The starting design is a 76-residue minibinder against glutamate-1-semialdehyde 2,1-aminomutase from Cryptococcus neoformans var. grubii.

Target sequence: MKKFDAREEGAISHGRTFNNSPLTMVAGATAMERILTEDALKNLNALGDWMKEEINKMFTSDESPFLMTGLGSINQFHCTLSSNQNQVLDLLFFNLLERGFWITERGLVSLSFAMTEEDVQRFIVASVEATQKVKATLK

Starting binder: GMIRLTLEMDPDANVLRVERVDLDTGEVRVSIRKLREKNRPRMIDPGSLVMSVELSKEQADENLRRLARLSRPVPN

Co-folded model of the target and the binder:
């Protein structure tokens, strides 16, 4: 009887019998873990791209002094005014904190896996409201 | 008048340390504040727990009033 009981590391390949070796099963589980992690990262990056797109649509509609740039889960608020950019970003920080979100002092938004789609929807709303408030303050 | 505000967040304790430095006089004031649970912030980047800015006295005082509405002081 020739079961793949032997933990053979070779390139031995015959369909059904190779899938039953303990080593093959360990390798398969490891590959599945990598595939699931890659899918989670793709989803997080898609969420970040979507967030940026939604926020920038509202910034355009509001004639906002802000723009969001970025790729995937890593995005950045920028002030589009010709001066006082850091002061304006500081006001944004405090207005977002008042609305329940802590970002960096430079406007960096790095999504984590703890952020759900619902959390990002709430962040989009908070960002639009905070930037509208900042714009009104600048008058 | 310029003020340096430094905020340091402890998200596990929901505690905010606020340092106010008057850059003209060198006066330093530190306040430890417990954020109200309803105002517990969502930390977008969990590795960025310190915020430091330089502001006019008027802007610094306005932002301190915003923080006061979100929190209560913690005795030292």
């Amino acid at each position: 009887m020739k079961k793949f009981d032997a933990r053979e590391e070779g390139a031995i390949s015959h369909g059904r019998t190779f899938n039953n070796s303990p080593l093959t099963m360990v390798a398969g589980a490891t590959a599945m873990e990598r595939i699931l992690t890659e899918d989670a990262l793709k989803n997080l990056n898609a969420l970040g791209d979507w967030m940026k797109e939604e926020i920038n649509k509202m910034f355009t509609s509001d004639e906002s002094p802000f723009l969001m740039t970025g790729l995937g889960s890593i995005n950045q608020f920028h002030c589009t005014l010709s001066s006082n950019q850091n002061q304006v970003l500081d006001l944004l920080f405090f207005n977002l904190l008042e609305r329940g979100f802590w970002i960096t002092e430079r406007g960096l938004v790095s999504l984590s896996f703890a952020m759900t789609e619902e959390d990002v929807q709430r962040f989009i709303v908070a960002s639009v409201e905070a930037t509208q408030k900042v714009k009104a303050t600048l008058k | 008048g310029m003020i340096r505000l430094t905020l340091e967040m402890d998200p596990d304790a929901n505690v905010l340390r606020v340092e106010r430095v008057d850059l003209d006089t060198g006066e330093v004031r530190v306040s430890i504040r417990k954020l109200r649970e309803k105002n517990r912030p969502r930390m977008i980047d969990p590795g960025s727990l310190v915020m430091s800015v330089e502001l006019s006295k008027e802007q610094a005082d306005e932002n301190l009033r915003r923080l006061a509405r979100l929190s209560r002081p913690v005795p030292n």

All structures here are predicted, and every gain or loss in binding is a computer's assessment of them, not a measurement.

The binder sits with its strands against an aromatic patch on the target: Leu7 meets Phe94, Met51 meets Phe93, and Met9 and Leu16 rest on Trp102. A long binder loop runs alongside a target loop, where Arg42 forms backbone hydrogen bonds with the target's Gly100 and Trp102 and a salt bridge with Asp119, and Ile44 lies among hydrophobic side chains. From the binder's helix, Arg66 and Arg69 pair with the target's Glu98, while Leu70 touches Leu97 and Glu98. Throughout, residues numbered up to 76 are the binder's, and higher numbers are the target's.

## Variant 1: L70Y

With L70Y in the binder's helix, the modelled interaction gets stronger. Tyrosine keeps leucine's contact with the target's Glu98 but leaves Leu97. Elsewhere, binder Asn39 gains a hydrogen bond to the Glu98 backbone, Leu5 reaches Phe94 and Met51 reaches Trp102, although Arg69 loses its salt bridge. The benefit may come from how the binder settles around the larger ring. This variant becomes the working design.

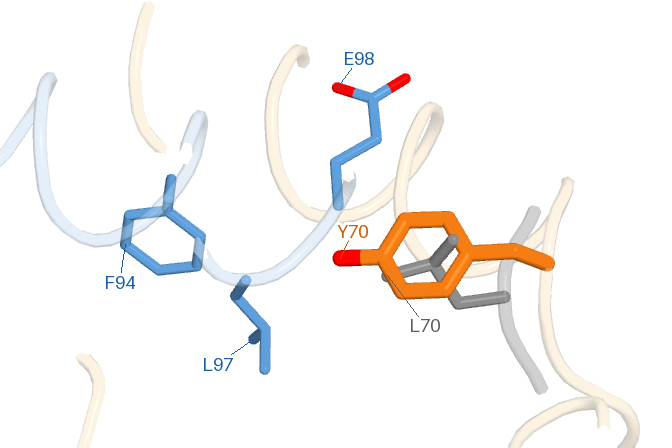
L70Y beside target Phe94, Leu97 and Glu98, with the old side chain in gray, the new one in orange and target residues in blue. Dashes in these pictures mark polar contacts in a single prediction; the text goes by what most predictions agree on, which may be fewer bonds.

## Variant 2: R42W/I44S/V53K/E54Y

R42W/I44S/V53K/E54Y weakens the modelled interaction. In the loop, Trp42 only grazes the target, giving up arginine's backbone bonds and its salt bridge to Asp119, and the small Ser44 loses Val109 and Ser110. On the fourth strand, Lys53 gains a salt bridge to the target's Asp90, while Tyr54 finds no lasting partner. The binder shifts position. Losing the loop's hold is a plausible cause, though no change is isolated.

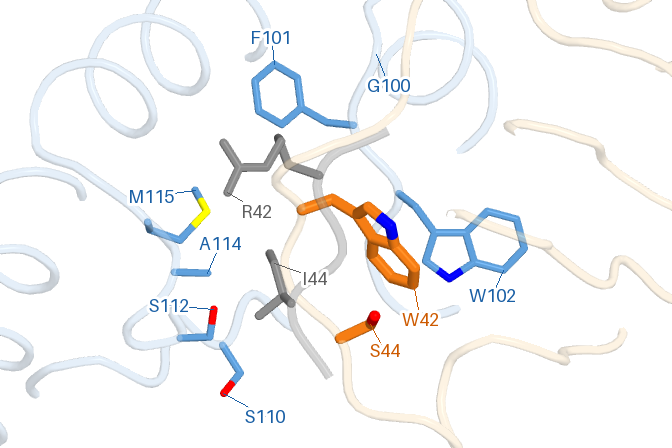
R42W and I44S near target Gly100, Phe101, Trp102, Ser110 and Met115.

## Variant 3: M9F/I44H/M51K/N63G

The modelled interaction stays about level with M9F/I44H/M51K/N63G. Phe9 keeps methionine's contact with the target's Trp102, and position 44 moves from Val109 and Ser110 to that same tryptophan. Lys51 trades Thr104 and Glu105 for a salt bridge with Asp90, while Gly63 loses Phe94. Gains and losses may cancel, and none of these changes is kept.

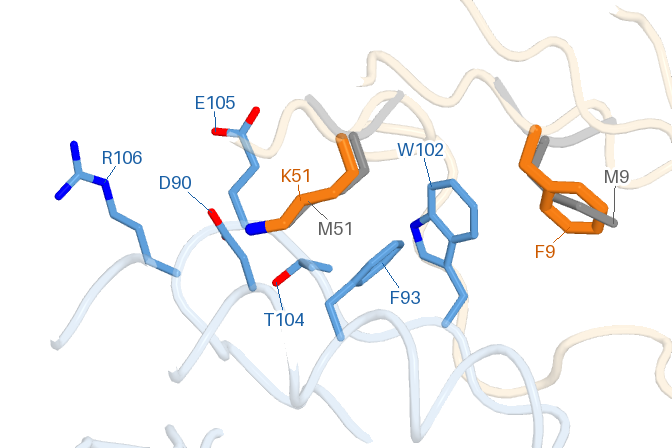
M51K and M9F with target Asp90, Phe93, Trp102, Thr104 and Glu105.

## Variant 4: I44F

I44F alone makes no appreciable difference to the modelled interaction. Isoleucine at this loop position touches the target's Val109 and Ser110, and phenylalanine extends further to Phe101, Ile103, Leu111, Met115 and Phe123. An aromatic ring suits such a hydrophobic pocket, so the contacts leave the lack of gain unexplained. The working design keeps isoleucine.

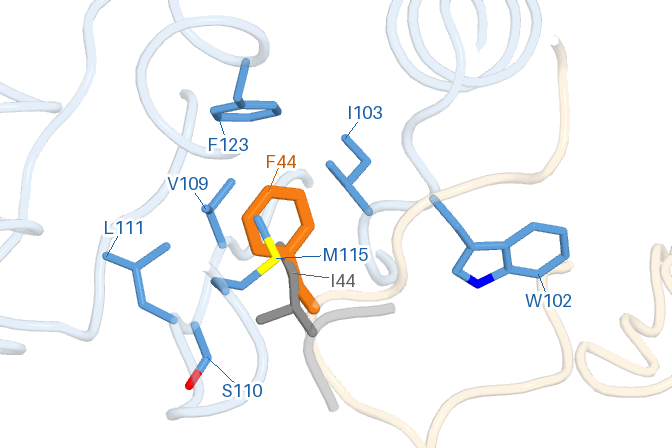
I44F among target Ile103, Val109, Ser110, Leu111, Met115 and Phe123.

## Variant 5: L16M/P41F/L49H/L55A

Under L16M/P41F/L49H/L55A, the modelled interaction gets weaker. Met16 adds contact with the target's Leu97, Phe41 adds Phe101 and Trp102, and position 49 remains peripheral. However, Ala55 loses leucine's contacts with Leu91 and Phe94, and hydrogen bonds from binder Asn39 to Glu98 and Arg42 to Gly100 disappear. Replacing the rigid proline may disturb the loop, and shortening Leu55 may cost useful hydrophobic contact.

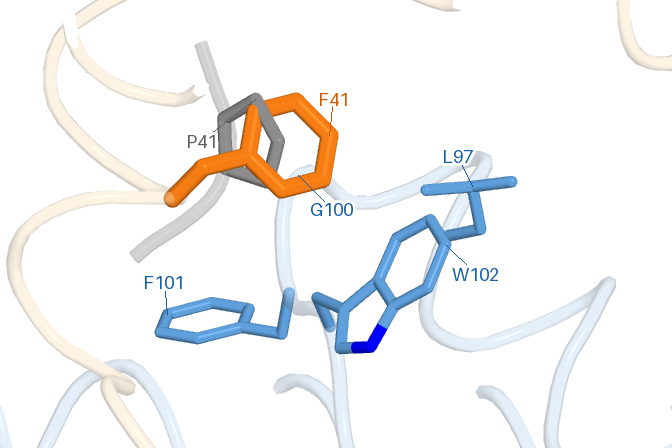
P41F beside target Leu97, Gly100, Phe101 and Trp102.

## Variant 6: M9Y

M9Y, on the first strand, leaves the modelled interaction essentially unchanged. Tyrosine lies against the target's Trp102 just as methionine does and finds no new partner. The tryptophan appears to accept either a flexible nonpolar chain or an aromatic ring here. The working design stays as it is.

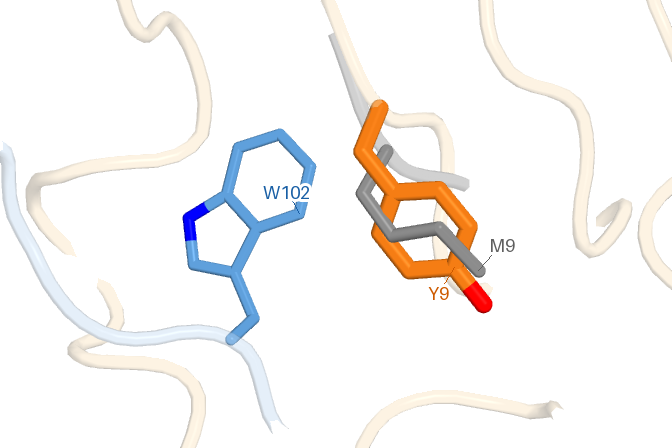
M9Y next to target Trp102.

## Variant 7: N39Q/P41W/L55H/Y70W

The modelled interaction becomes far weaker with N39Q/P41W/L55H/Y70W. Trp41 loses proline's seat on the target's Leu97, and Gln39 bonds to the backbone of Leu97 and Phe101 instead of Glu98. Binder Arg40 takes over Arg42's contacts with Gly100 and Phe101, suggesting that the loop has slipped out of register. His55 exchanges Leu91 and Phe94 for Asp90, while Trp70 adds Leu97. The rearranged loop is a likely contributor, but the cost cannot be assigned to one change.

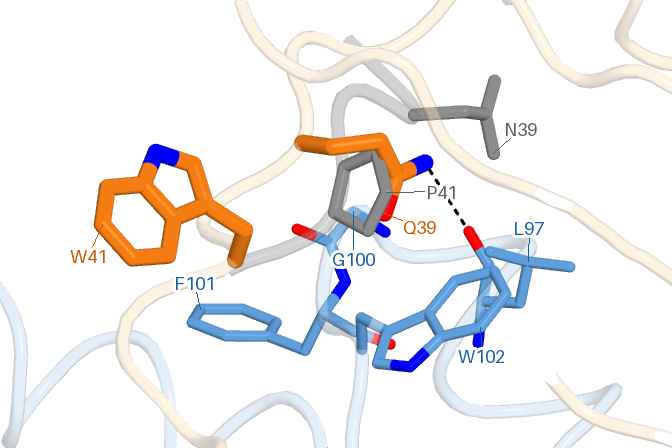
P41W and N39Q near target Leu97, Gly100, Phe101 and Trp102, with the old binder overlaid on the new pose.

## Variant 8: M9Y/I44F/P46G/V53I

Together, M9Y/I44F/P46G/V53I make the modelled interaction stronger. Tyr9 stays on the target's Trp102, Phe44 fills the hydrophobic pocket, and Ile53 adds Phe93 to valine's contacts with Asp90 and Phe94. Position 46 has no stable contact before or after, but neighboring Asp45 gains a backbone hydrogen bond with the target's Ser110.

Since M9Y and I44F are each neutral alone, the gain presumably involves glycine's flexibility, isoleucine's extra reach or the combination. All four changes enter the working design.

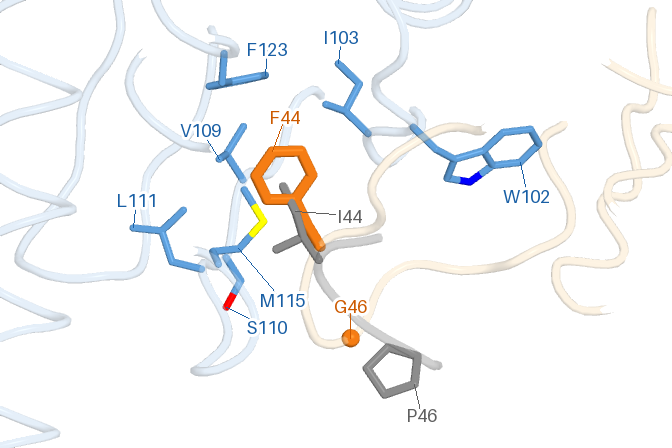
I44F and P46G with target Trp102, Ile103, Val109, Ser110, Met115 and Phe123.

## Variant 9: D45N

D45N gives a weaker modelled interaction. Asp45 lies against the target's Ser110 and Ser112, with a backbone bond to Ser110, whereas the uncharged asparagine moves to Trp102 and Ile103. Binder Phe44 gains backbone bonds to Trp102 and Ser110 but loses its packing against Ile103 and Ser110. The loop seems to be reseated, though this mixed exchange does not clearly explain the loss.

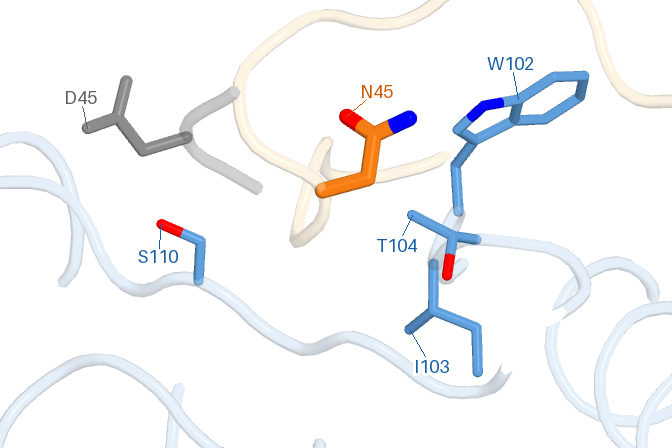
D45N near target Trp102, Ile103, Thr104 and Ser110, with the old binder superposed on the new pose.

## Variant 10: I53K

The modelled interaction weakens with I53K. Lysine forms a salt bridge with the target's Asp90 but gives up isoleucine's contacts with Phe93 and Phe94, and binder Glu54 loses its backbone hydrogen bond to Asp90. A charge pair, which must compete with water, is apparently a poor trade for nonpolar contact with these rings.

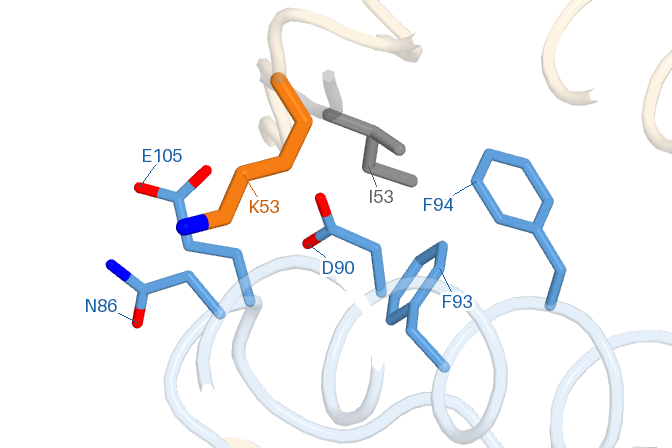
I53K beside target Asp90, Phe93, Phe94 and Glu105.

## Variant 11: M2F

After M2F, the modelled interaction is much the same. Met2, near the start of the first strand, only brushes the target's Gln87, and phenylalanine makes no consistent contact. The position probably lies too far out for a ring to help, and the change is not carried forward.

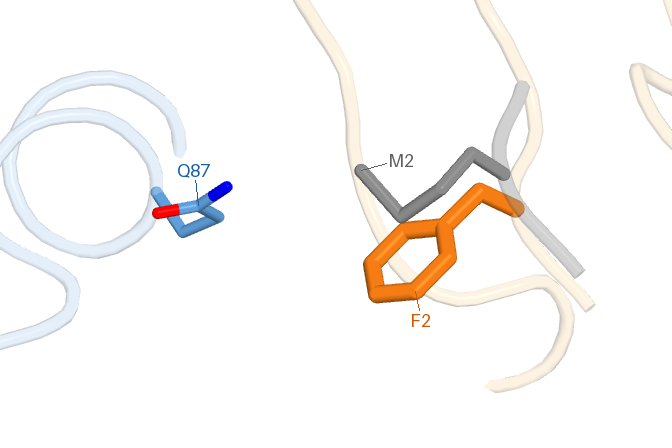
M2F and target Gln87.

## Variant 12: I53L

With I53L, the modelled interaction holds steady. Leucine touches the target's Asp90, Phe93 and Phe94 as isoleucine does, although binder Leu55 loses Gln87 and Phe94. Set beside the lysine result, this suggests that nonpolar character matters more here than where the side chain branches. Ile53 stays.

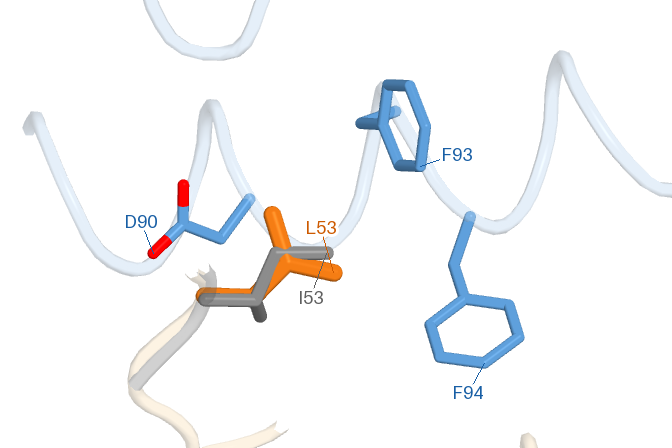
I53L against target Asp90, Phe93 and Phe94.

## Variant 13: N63Q

N63Q has little effect on the modelled interaction. The longer amide reaches from the binder's helix to the target's Leu91 while keeping Phe94. Nearby, binder Arg66 stops resting on Glu98 and swaps one positively charged neighbor, Lys133, for another, Arg99. These adjustments seem to offer no net advantage, and Asn63 is retained.

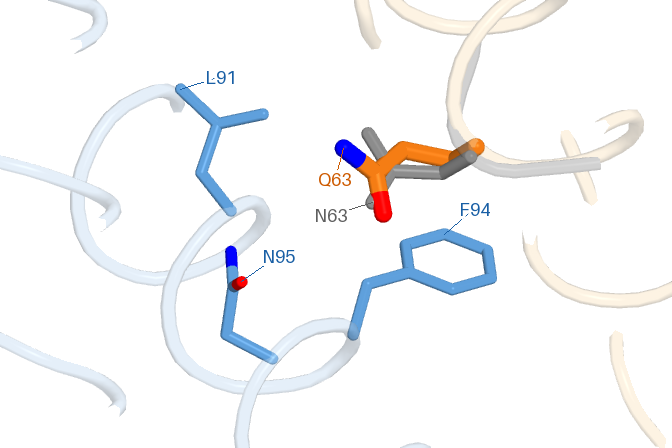
N63Q near target Leu91, Phe94 and Asn95.

## Variant 14: Y70L

Restoring the original leucine through Y70L makes the modelled interaction weaker. In the working design Tyr70 touches the target's Leu97 and Glu98, but leucine keeps only Glu98. The hydrogen bond from binder Asn39 to the Glu98 backbone, which arrives with tyrosine in variant 1, also disappears. This supports the idea that the ring helps seat the loop in this setting.

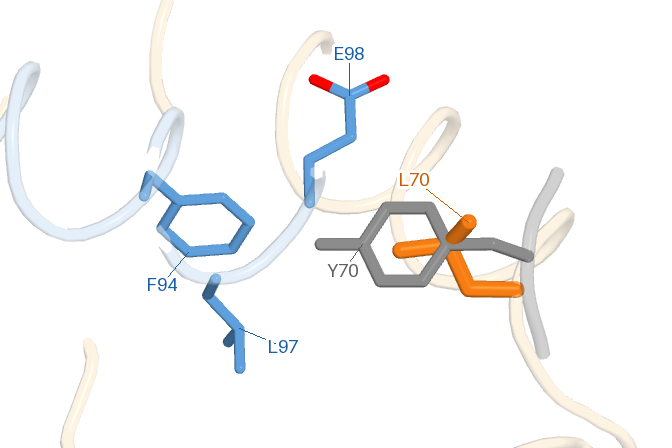
Y70L beside target Phe94, Leu97 and Glu98.

## Variant 15: Y9A/P41A/R66E/Y70K

Y9A/P41A/R66E/Y70K leaves the modelled interaction far weaker. The binder cannot be placed reliably, so its new contacts are unknown. Beforehand, Tyr9 and Pro41 cover the target's Trp102, Pro41 and Tyr70 meet Leu97, and Arg66 lies against Glu98. The alanines probably remove nonpolar contact, and Glu66 could repel Glu98, but the individual effects cannot be separated.

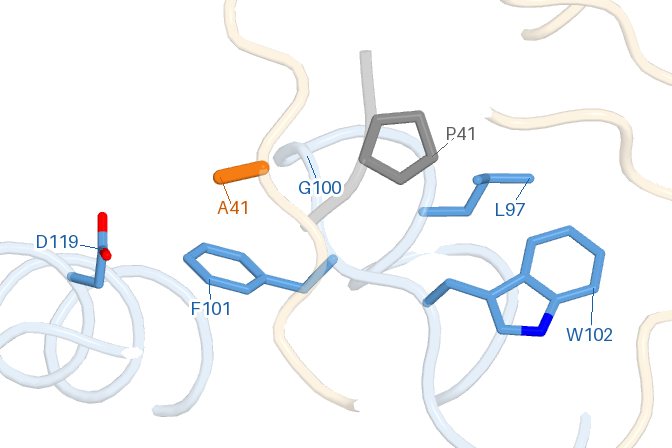
P41A near target Leu97, Gly100, Phe101 and Trp102, with the variant overlaid on the earlier design's pose.

## Variant 16: L35F/D45N/L49D/Y70L

The modelled interaction gets stronger with L35F/D45N/L49D/Y70L. On the third strand, where Leu35 has no lasting contact, phenylalanine reaches the target's Leu97 and Trp102. Asn45 leaves Ser110 and Ser112 for Trp102 and Ile103, and both it and Phe44 bond to the Trp102 backbone. Asp49 sits clear of the target, Leu70 keeps Leu97 and Glu98, and binder Leu7 adds Phe93 and Trp102.

D45N and Y70L are each unfavorable alone, so context matters. The added aromatic contact from Phe35 is an attractive explanation, but no variant isolates it. The working design takes all four changes.

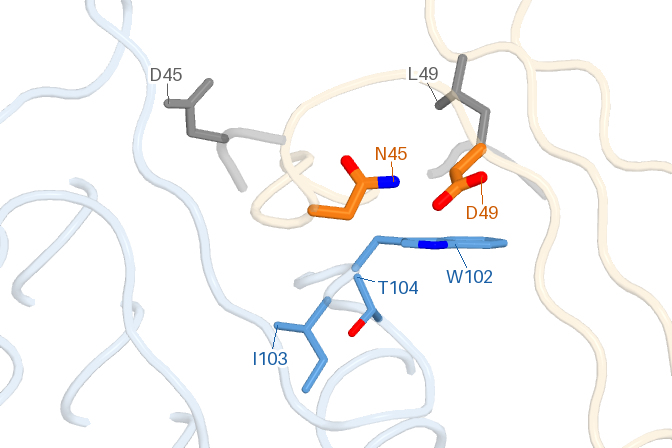
D45N and L49D near target Trp102, Ile103 and Thr104, with the old binder fitted onto the new pose.

## Variant 17: R40N

R40N, in the binder's loop, weakens the modelled interaction. Arginine and asparagine both merely skim the target's Gly100, so direct contacts do not account for the result. Longer-range charge effects or a different loop preference are possible. Arg40 stays.

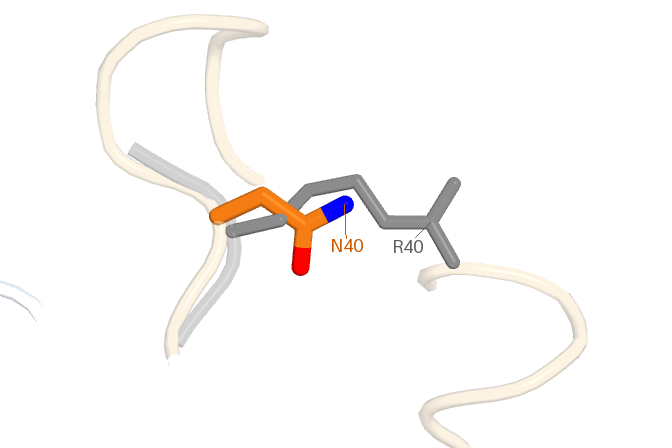
R40N, with no target residue near enough to be drawn.

## Variant 18: R66Q

The modelled interaction is about the same after R66Q. Arginine's salt bridge from the helix to the target's Glu98 gives way to glutamine's hydrogen bonds with Glu98 and the Phe94 backbone, while binder Leu70 loses Leu97. A neutral hydrogen-bonding side chain seems able to stand in for the charged one. The working design keeps arginine.

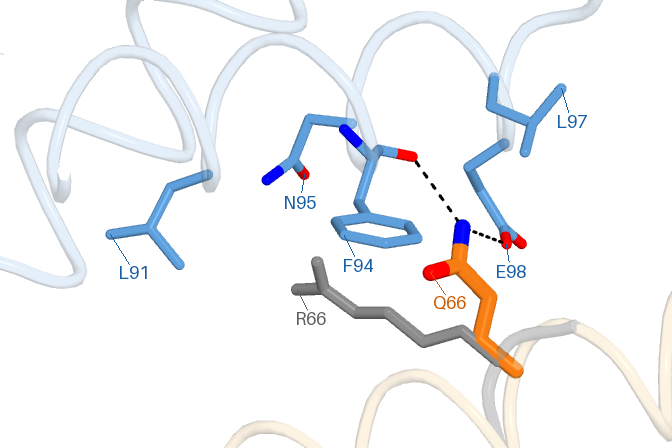
R66Q with target Leu91, Phe94, Asn95, Leu97 and Glu98.

## The resulting design and the target's preferences

The best design overall is variant 16, whose modelled interaction is far stronger than the starting design's and whose interface is predicted with confidence. It differs from the start by M9Y/L35F/I44F/D45N/P46G/L49D/V53I.

Final binder: GMIRLTLEYDPDANVLRVERVDLDTGEVRVSIRKFREKNRPRMFNGGSDVMSIELSKEQADENLRRLARLSRPVPN

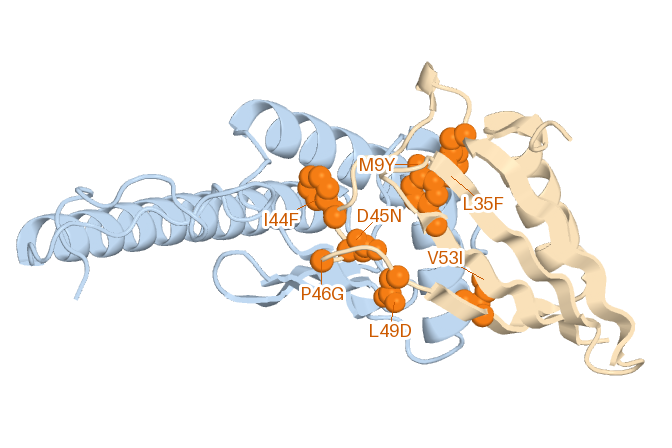
The whole final complex, with the target in pale blue, the binder in pale orange and side chains that differ from the start as orange spheres.

The predictions favor nonpolar cover for the target's Phe93, Phe94, Leu97 and Trp102. Binder Leu7, Tyr9, Leu16, Phe35, Pro41 and Met43 gather around the tryptophan, with methionine serving about as well as tyrosine at position 9. Position 53 is best given isoleucine or leucine to meet the phenylalanines.

They also favor a loop that pairs with the target's backbone at Gly100, Trp102 and Ser110. Binder Arg42, Phe44 and Asn45 supply those bonds, with Arg42 also bridging to Asp119 and Phe44 occupying the hydrophobic pocket, though filling that pocket brings no gain alone. Beside the target's Glu98, position 66 accepts arginine or glutamine. Asp45 and Tyr70 are preferred in single comparisons, so Asn45 and Leu70 are supported only together with Phe35 and Asp49.

The predictions argue against lysine at 53 and asparagine at 40. On the less direct evidence of combined changes, they also discourage replacing Pro41, Arg42 or Leu55, putting serine at 44, or facing the target's Glu98 with an acidic side chain at 66.